The surface that this binder covered was a patch of strands and loops on a transcription factor zinc-finger domain-containing protein. Leucine, isoleucine and proline side chains lay there alongside arginines, a lysine and some uncharged polar groups. The binder was a helical minibinder of 63 residues.

The target sequence: MAPPEVESKIAPPLVNCVQCEGMLPQGLGEIECVLCGAMCRVTHQPTVDALFNEKVQCPICMTVVEAGTDQRPVDLTCGACSGIFTLKEKIAKVEIQCPSCEANLRIRPRPGKRELTCPGCQNSFNVTF

The starting binder: SAYSRFFDIFMDAQEAIEPGDVTEAELEAIFDEMRATGAEPAFSAKNEDILRKLWAKVKAANQ

Predicted structure:
């Protein structure tokens, strides 16, 4: 049985590749650009500190605990109930508008060009990050 | 709202994003609420059909 999961409230920053300037996959540390293959180091100490000190509610006993680590995902042991739960990385999303019906859509900004279908009007459109 | 939640799930599913925190029961509850509150039942049924097909595709890819 997998541990219960809680999503972090802090997402790493969205950063552009130093070589091709396309958007990097979300993350901290050494990140490979999926567009050009360059290895980039994403460092942002305020985000690291915020992740380390993040307060999360244990999903088992509802006690608020501190993460004590900047790793996401990470399995944590609750100090109050000894239960184990997974604190998973927050997926950053951005808002865009459907060009046909102007519905607001929240998407994960993945690098590259792709075709999306709007659930409001069922028209397809391209998005590039 | 059920519409906002449905839109988020729809966008994730078409990109084959892992369905880890969305259950079959949650999907059925969203569809029930959209049917109960929709001013345009045909729109709700069309969206339900599309998402069911996308969801089946995501589940198959993750098995």
């Amino acid at each position: 049985m997998a541990p219960p999961e809680v999503e972090s409230k802090i997402a790493p920053p969205l950063v552009n590749c130093v070589q091709c300037e396309g958007m990097l996959p979300q993350g901290l540390g050494e990140i490979e650009c999926v567009l050009c293959g360059a290895m980039c180091r994403v460092t942002h100490q305020p985000t690291v500190d915020a992740l380390f000190n993040e307060k999360v509610q244990c999903p088992i006993c509802m006690t608020v605990v501190e993460a004590g680590t900047d790793q996401r995902p990470v399995d944590l042991t609750c100090g109050a109930c000894s239960g184990i739960f997974t604190l998973k990385e927050k997926i950053a999303k951005v808002e865009i508008q459907c060009p046909s019906c102007e519905a607001n859509l929240r998407i994960r900004p993945r690098p590259g060009k792709r075709e999306l279908t709007c659930p409001g009007c069922q028209n397809s459109f391209n998005v590039t990050f | 709202s059920a519409y906002s939640r449905f839109f988020d799930i729809f966008m994730d599913a078409q990109e084959a994003i892992e369905p880890g925190d969305v259950t079959e029961a949650e999907l059925e509850a969203i569809f029930d609420e959209m049917r109960a509150t929709g001013a345009e039942p045909a729109f709700s049924a069309k969206n339900e059909d599309i998402l069911r097909k996308l969801w089946a595709k995501v589940k198959a890819a993750n098995q």

Every structure and binding effect here was computed rather than measured, and any of them could be mistaken.

In the starting model, the binder's first helix laid F7, F10 and M11 across the target's L105, I107, L116 and P119. Its D8, D12 and E15 formed salt bridges with the target's R106, K93 and R114, respectively, while its third helix met P119, G120 and Q122. Throughout, residues numbered 93 or higher belong to the target, and the rest to the binder.

We began with P19V, at a proline in the first helix that had no lasting contact with the target. The mutant scored far above the starting design. The valine only grazed the target's R110, but elsewhere E18 gained a salt bridge to R114, F7 reached A103, and E15 shifted its packing from R114 to R108. Proline restricts the backbone and lacks an amide hydrogen, so replacing it may have let the helix settle differently. P19V was carried forward.

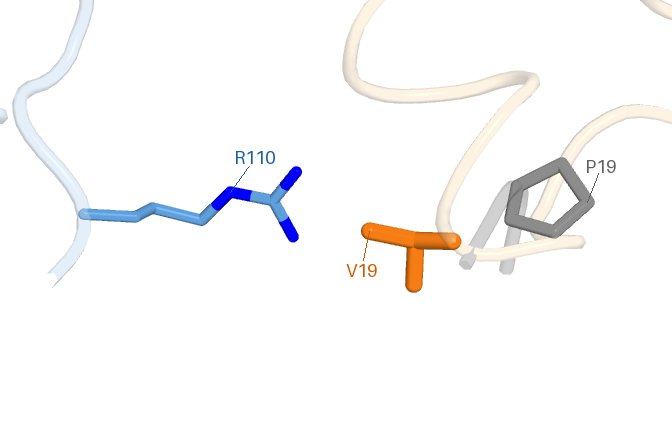
P19V beside target R110, with the old binder laid onto the new pose, the old side chain in gray, the new one in orange and the target in blue. Each close-up shows one of several predicted models, with close polar atoms joined by dashes; some don't hold up in repeat predictions, and the text doesn't count them.

F7M replaced a ring that rested against the target's A103, L105, P119 and G120. It scored about level with the best design so far and was not kept. Methionine held only P119 and G120, while the binder's F43 picked up P119, perhaps making up the difference.

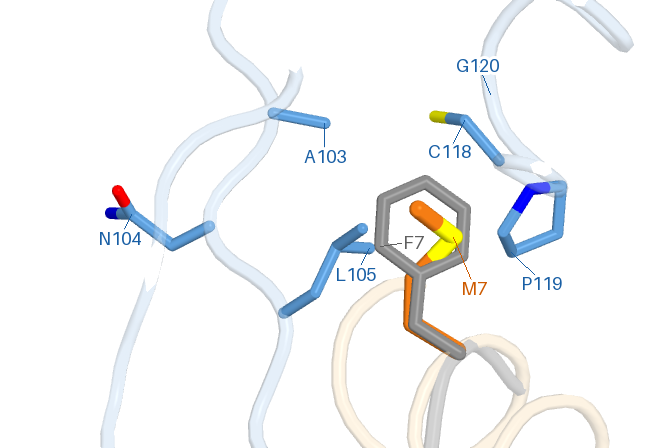
F7M with target A103, L105, P119 and G120.

Next door, F6L changed a phenylalanine that just brushed the target's P119. The mutation was computed to be neutral, and F6 stayed. Leucine made no persistent contact, suggesting that this position lay at the margin of the interface.

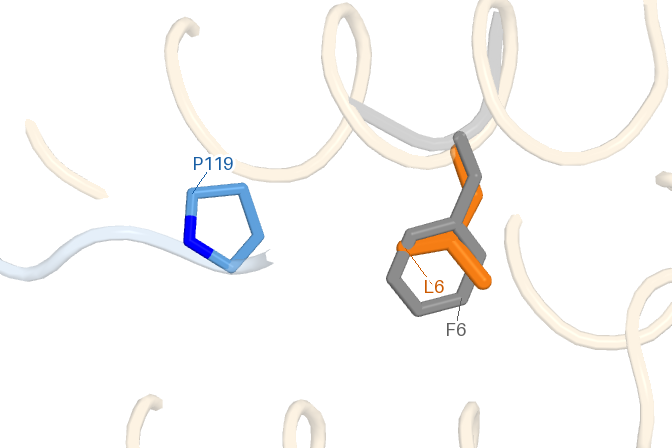
F6L with target P119.

M11Y altered the methionine nestled among the target's L105, I107, L116 and P119. This mutant scored far below the best design so far and was dropped. It could not be placed reliably on the target. A rigid ring with a polar tip probably fitted poorly where a flexible, nonpolar chain had lain.

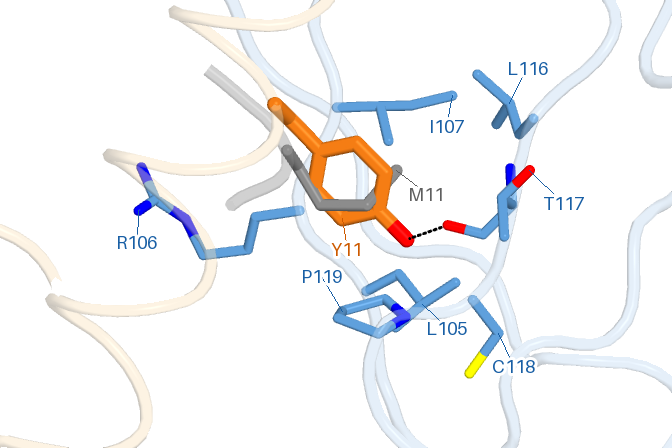
M11Y with target L105, I107, L116 and P119.

E18D/F43N changed both a glutamate that bridged to the target's R110 and R114 and a third-helix phenylalanine lying against G120. Together they were computed to make little difference, and neither was retained. The shorter D18 reached only R110, and N43 skimmed Q122. Apparently the design could manage without the ring at 43.

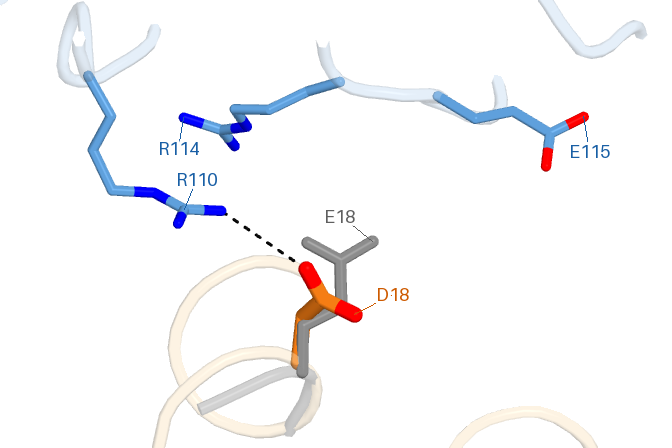
E18D with target R110, R114 and E115.

In Q14R, the original glutamine leaned on the target's L116 and hydrogen-bonded to the backbone of T117. The mutant scored on a par with the best design so far and was set aside. Arginine kept the L116 contact, lost the hydrogen bond and brought its positive charge near R114. These contacts did not explain why no penalty appeared.

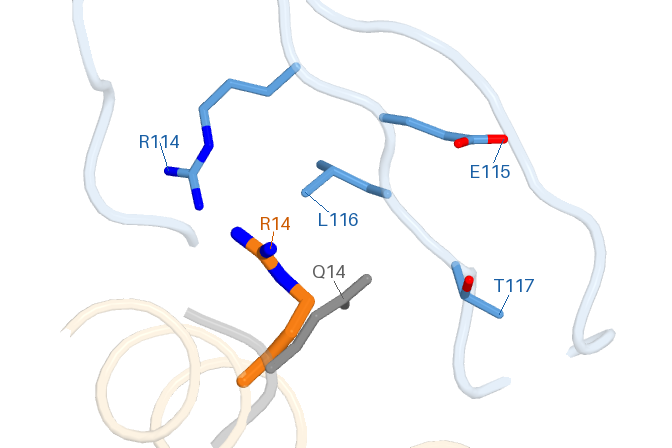
Q14R with target R114, L116 and T117.

F7H/I50Y took on the phenylalanine covering the target's A103, L105, P119 and G120, along with a third-helix isoleucine touching T117 and Q122. The computed effect was negligible, so the design stood. Histidine retained L105 and P119, and tyrosine both lay against T117 and hydrogen-bonded to it. Either both mutations were mild, or their effects cancelled.

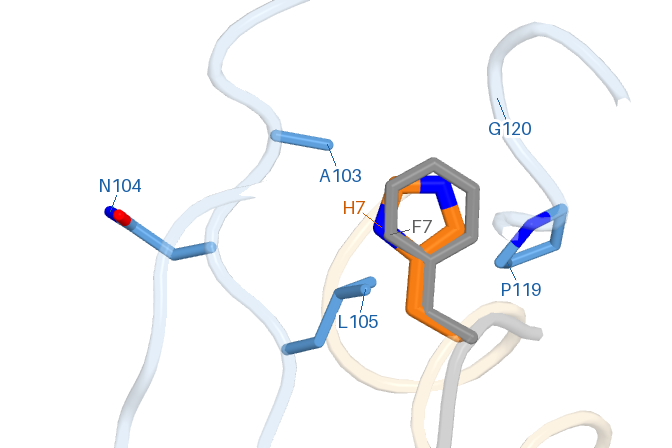
F7H with target A103, L105, P119 and G120.

Then came E15P/A42E. The glutamate had rested against the target's R108 and R110, whereas the alanine, in the third helix, had no regular partner. This pair scored much the same as the best design so far and was not adopted. Neither new residue engaged the target steadily, but D12 gained a salt bridge to R108. That may have compensated, although proline is usually costly within a helix.

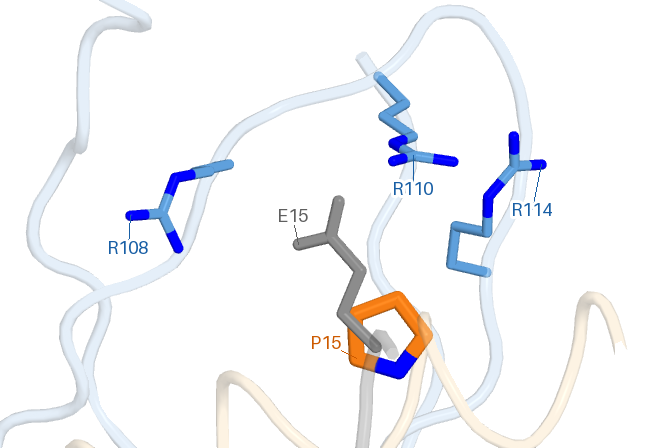
E15P with target R108, R110 and R114.

D8W exchanged the first-helix aspartate that paired with the target's R106. It was computed to be strongly unfavorable and was discarded. No dependable bound arrangement emerged. Losing the charge pair was one plausible cause and adding a bulky indole another, and this mutant could not separate them.

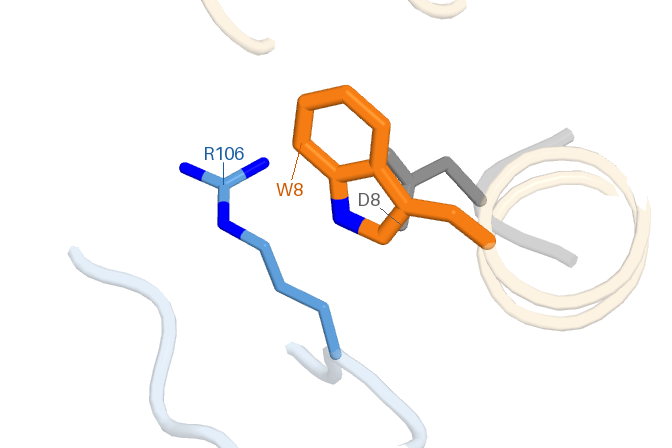
D8W with target R106.

M11R/E15R put arginine in place of both the methionine on the target's hydrophobic patch and the glutamate beside R108 and R110. The result scored far below the best design so far, which remained in place. The binder's position became uncertain. Burying a charge at 11 and facing arginines with another at 15 could each have hurt.

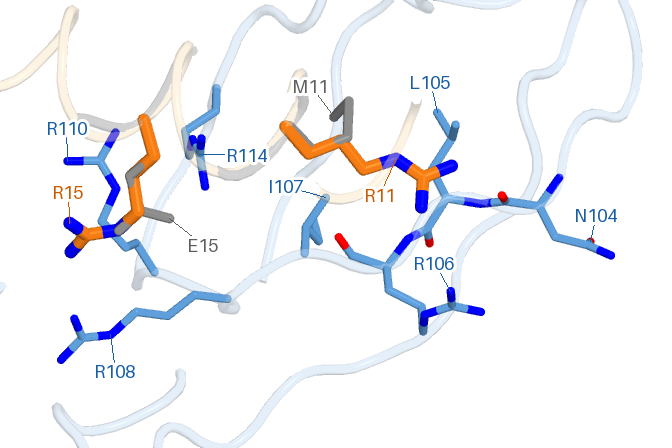
M11R/E15R laid onto the earlier design's pose, with target L105, I107, R108, R110 and R114.

M11A returned to that methionine and its contacts with the target's L105, I107, L116 and P119. The mutation was computed to be highly unfavorable and went no further. Here too, the complex could not be modelled with confidence. Alanine adds neither bulk nor charge, so the likely problem was leaving the hydrophobic patch unfilled.

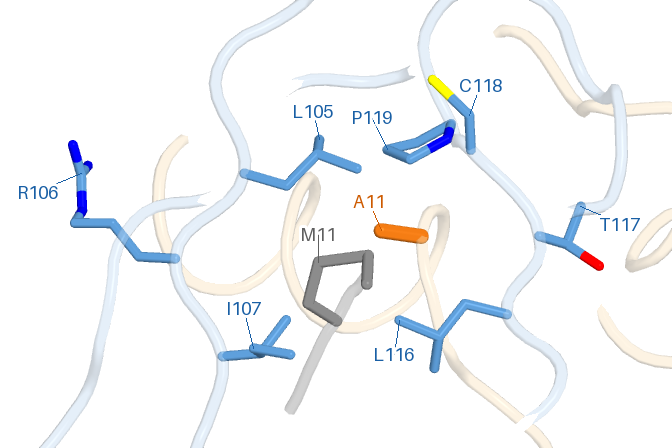
M11A laid onto the earlier design's pose, with target L105, I107, L116 and P119.

With E18Y, the glutamate paired with the target's R110 and R114 became a tyrosine. The mutant scored roughly even with the best design so far and was passed over. Tyrosine hydrogen-bonded to the backbone of E115, and the binder's E15 gained contact with I107 and R114, possibly offsetting the lost salt bridges.

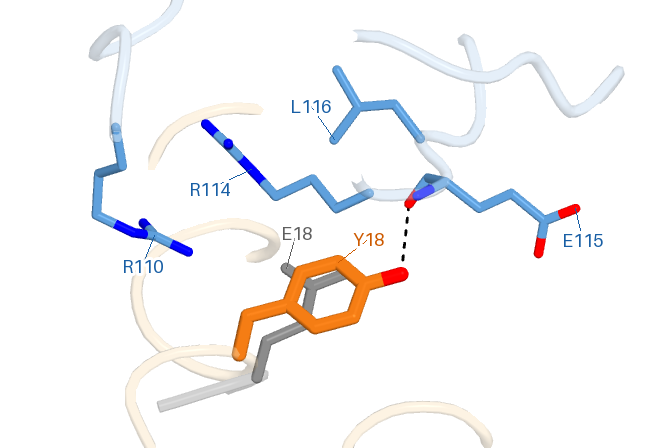
E18Y with target R110, R114, E115 and L116.

F10Y added a hydroxyl to a first-helix ring that sat against the target's P119. It was computed to be neither favorable nor unfavorable, and F10 remained. Tyrosine made the same contact, so the ring presumably did the work in both versions.

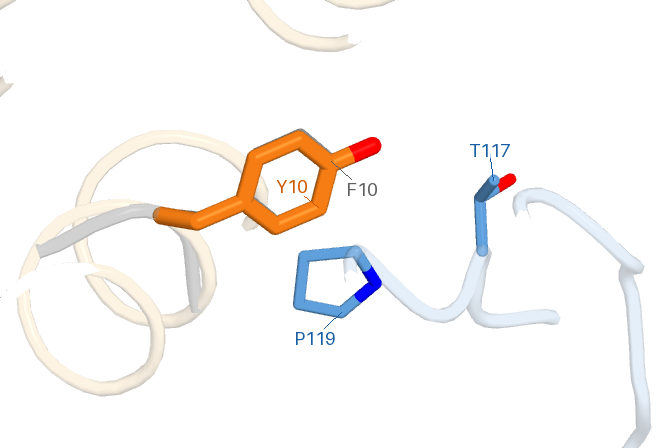
F10Y with target T117 and P119.

Q14I/I50Y replaced the glutamine that met the target's L116 and T117 backbone, and the isoleucine next to T117 and Q122. The pair scored alongside the best design so far without displacing it. Y50 again hydrogen-bonded to T117, while I14 made only glancing contact with R114. Taken with Q14R, this suggested that the glutamine's hydrogen bond was dispensable.

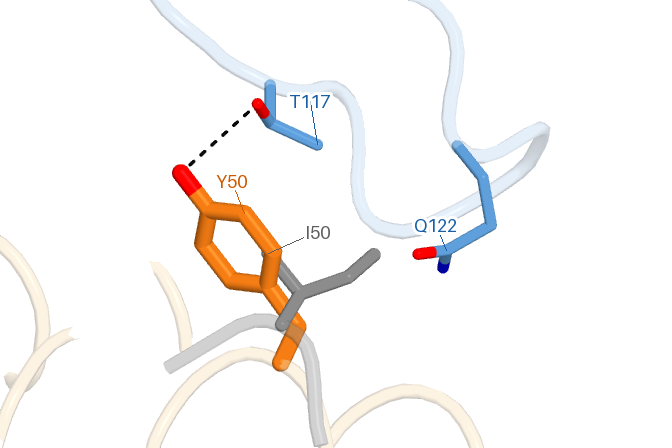
I50Y with target T117 and Q122.

F7Y/M11R changed neighbors one helical turn apart, both of which touched the target's L105 and P119. This combination was computed to be very unfavorable and was rejected. There was no trustworthy placement from which to read contacts. Suspicion fell on R11, since every replacement of M11 had fared badly, but F7Y was never tested alone.

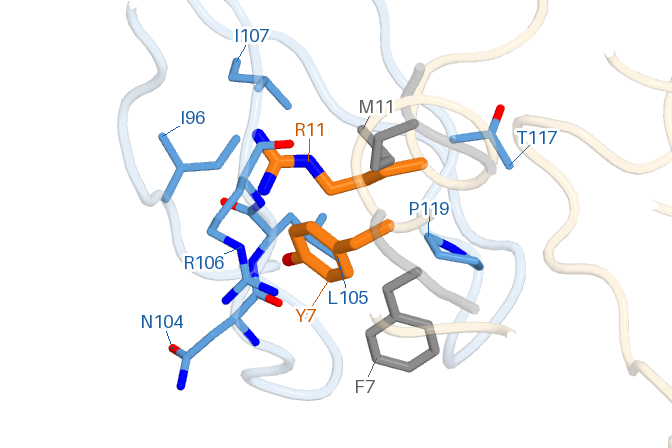
F7Y/M11R laid onto the earlier design's pose, with target L105, I107, T117 and P119.

D12E/E18Y lengthened the acid paired with the target's K93 and replaced the one paired with R110 and R114. It scored about the same as the best design so far, and neither mutation was kept. E12 preserved the salt bridge and also lay along K93, while Y18 again found the backbone of E115. The flexible lysine seemed to accept an acid of either length.

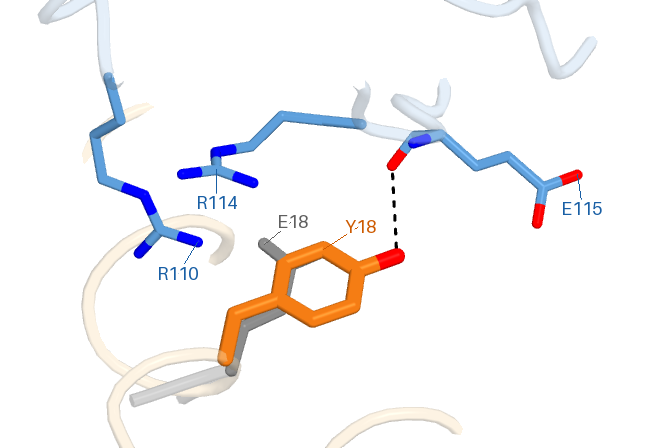
E18Y with target R110, R114 and E115.

E15D/E18L shortened the glutamate resting on the target's R108 and R110, and put leucine in place of the one bridging to R110 and R114. This mutant scored above the best design so far. D15 took over the salt bridges to both R110 and R114, and L18 lightly touched R114, E115 and L116. V19 settled against R110 and K46 against Q122, although M11 lost L116. A short acid at 15 may have been better placed to hold the arginines, but neither mutation was tested alone. Both were carried forward.

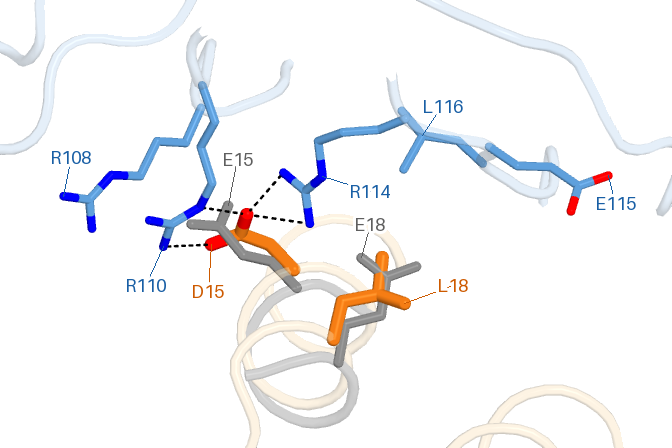
E15D/E18L with target R108, R110, R114, E115 and L116.

On that background, D15W/N47Y replaced the aspartate now paired with the target's R110 and R114, and a third-helix asparagine that hydrogen-bonded to Q122 and the backbone of P119. The mutant scored far below the best design so far and was abandoned. Tryptophan spread across I107, R110, G112, R114, L116, V127 and F129, but the salt bridges were gone. Y47 kept the bond to P119 and lost the one to Q122, while F7 came away from L105 and G120. The larger side chains may have traded polar pairing for packing that unseated the helix, though the blame could not be divided between them.

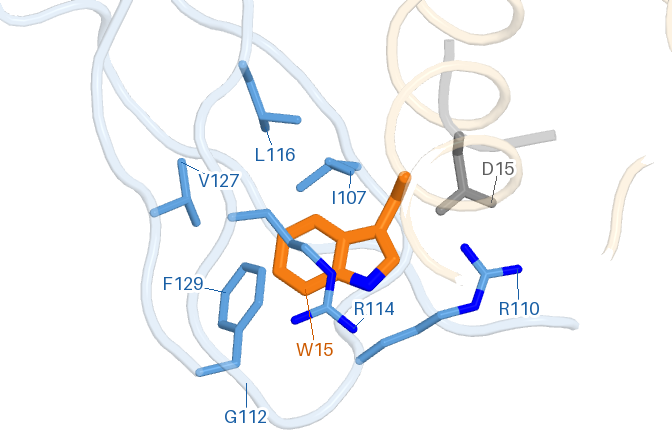
D15W with target I107, R110, R114, L116, V127 and F129.

S4D/V19E placed acids where a serine had hydrogen-bonded to the target's R106 and where the valine had leaned on R110. The pair was computed to be about neutral and was not taken up. D4 had no stable partner, whereas E19 formed salt bridges with R110 and R114. With D15 already serving those arginines, another acid may have added little, or the lost hydrogen bond may have offset it.

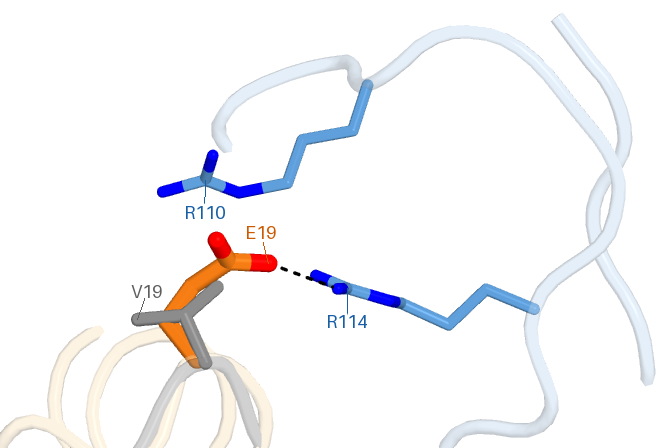
V19E with target R110 and R114.

The best design overall was therefore E15D/E18L/P19V. It scored far above the start, and its interface was predicted with confidence.

The final binder: SAYSRFFDIFMDAQDAILVGDVTEAELEAIFDEMRATGAEPAFSAKNEDILRKLWAKVKAANQ

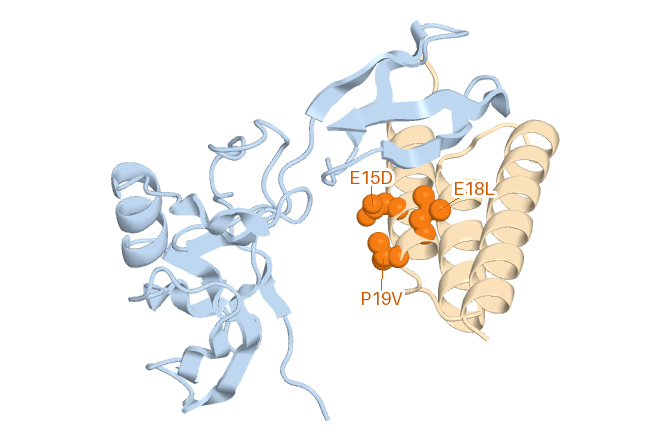
The whole final complex, with the target in pale blue, the binder in pale orange and the side chains that differ from the start as orange spheres.

So what did this target want from a binder? The predictions favored a flexible, nonpolar methionine at binder position 11, set against the target's L105, I107 and P119. Beside it, positions 7 and 10 covered P119 with some freedom, accepting methionine at 7 and tyrosine at 10 as well as phenylalanine. Around that center, the favored design matched acids to the target's bases: D8 to R106, an acid at 12 to K93, and D15, accompanied by L18, to R110 and R114. Valine was much preferred to proline at 19. On the third helix, N47 supplied hydrogen bonds to P119 and Q122, while 43 and 50 appeared more tolerant.

For predicted binding, the things to avoid were a tiny, aromatic or positively charged residue at 11, tryptophan in place of the acid at 8, and large aromatics at 15 and 47 together, even when they touched more of the target.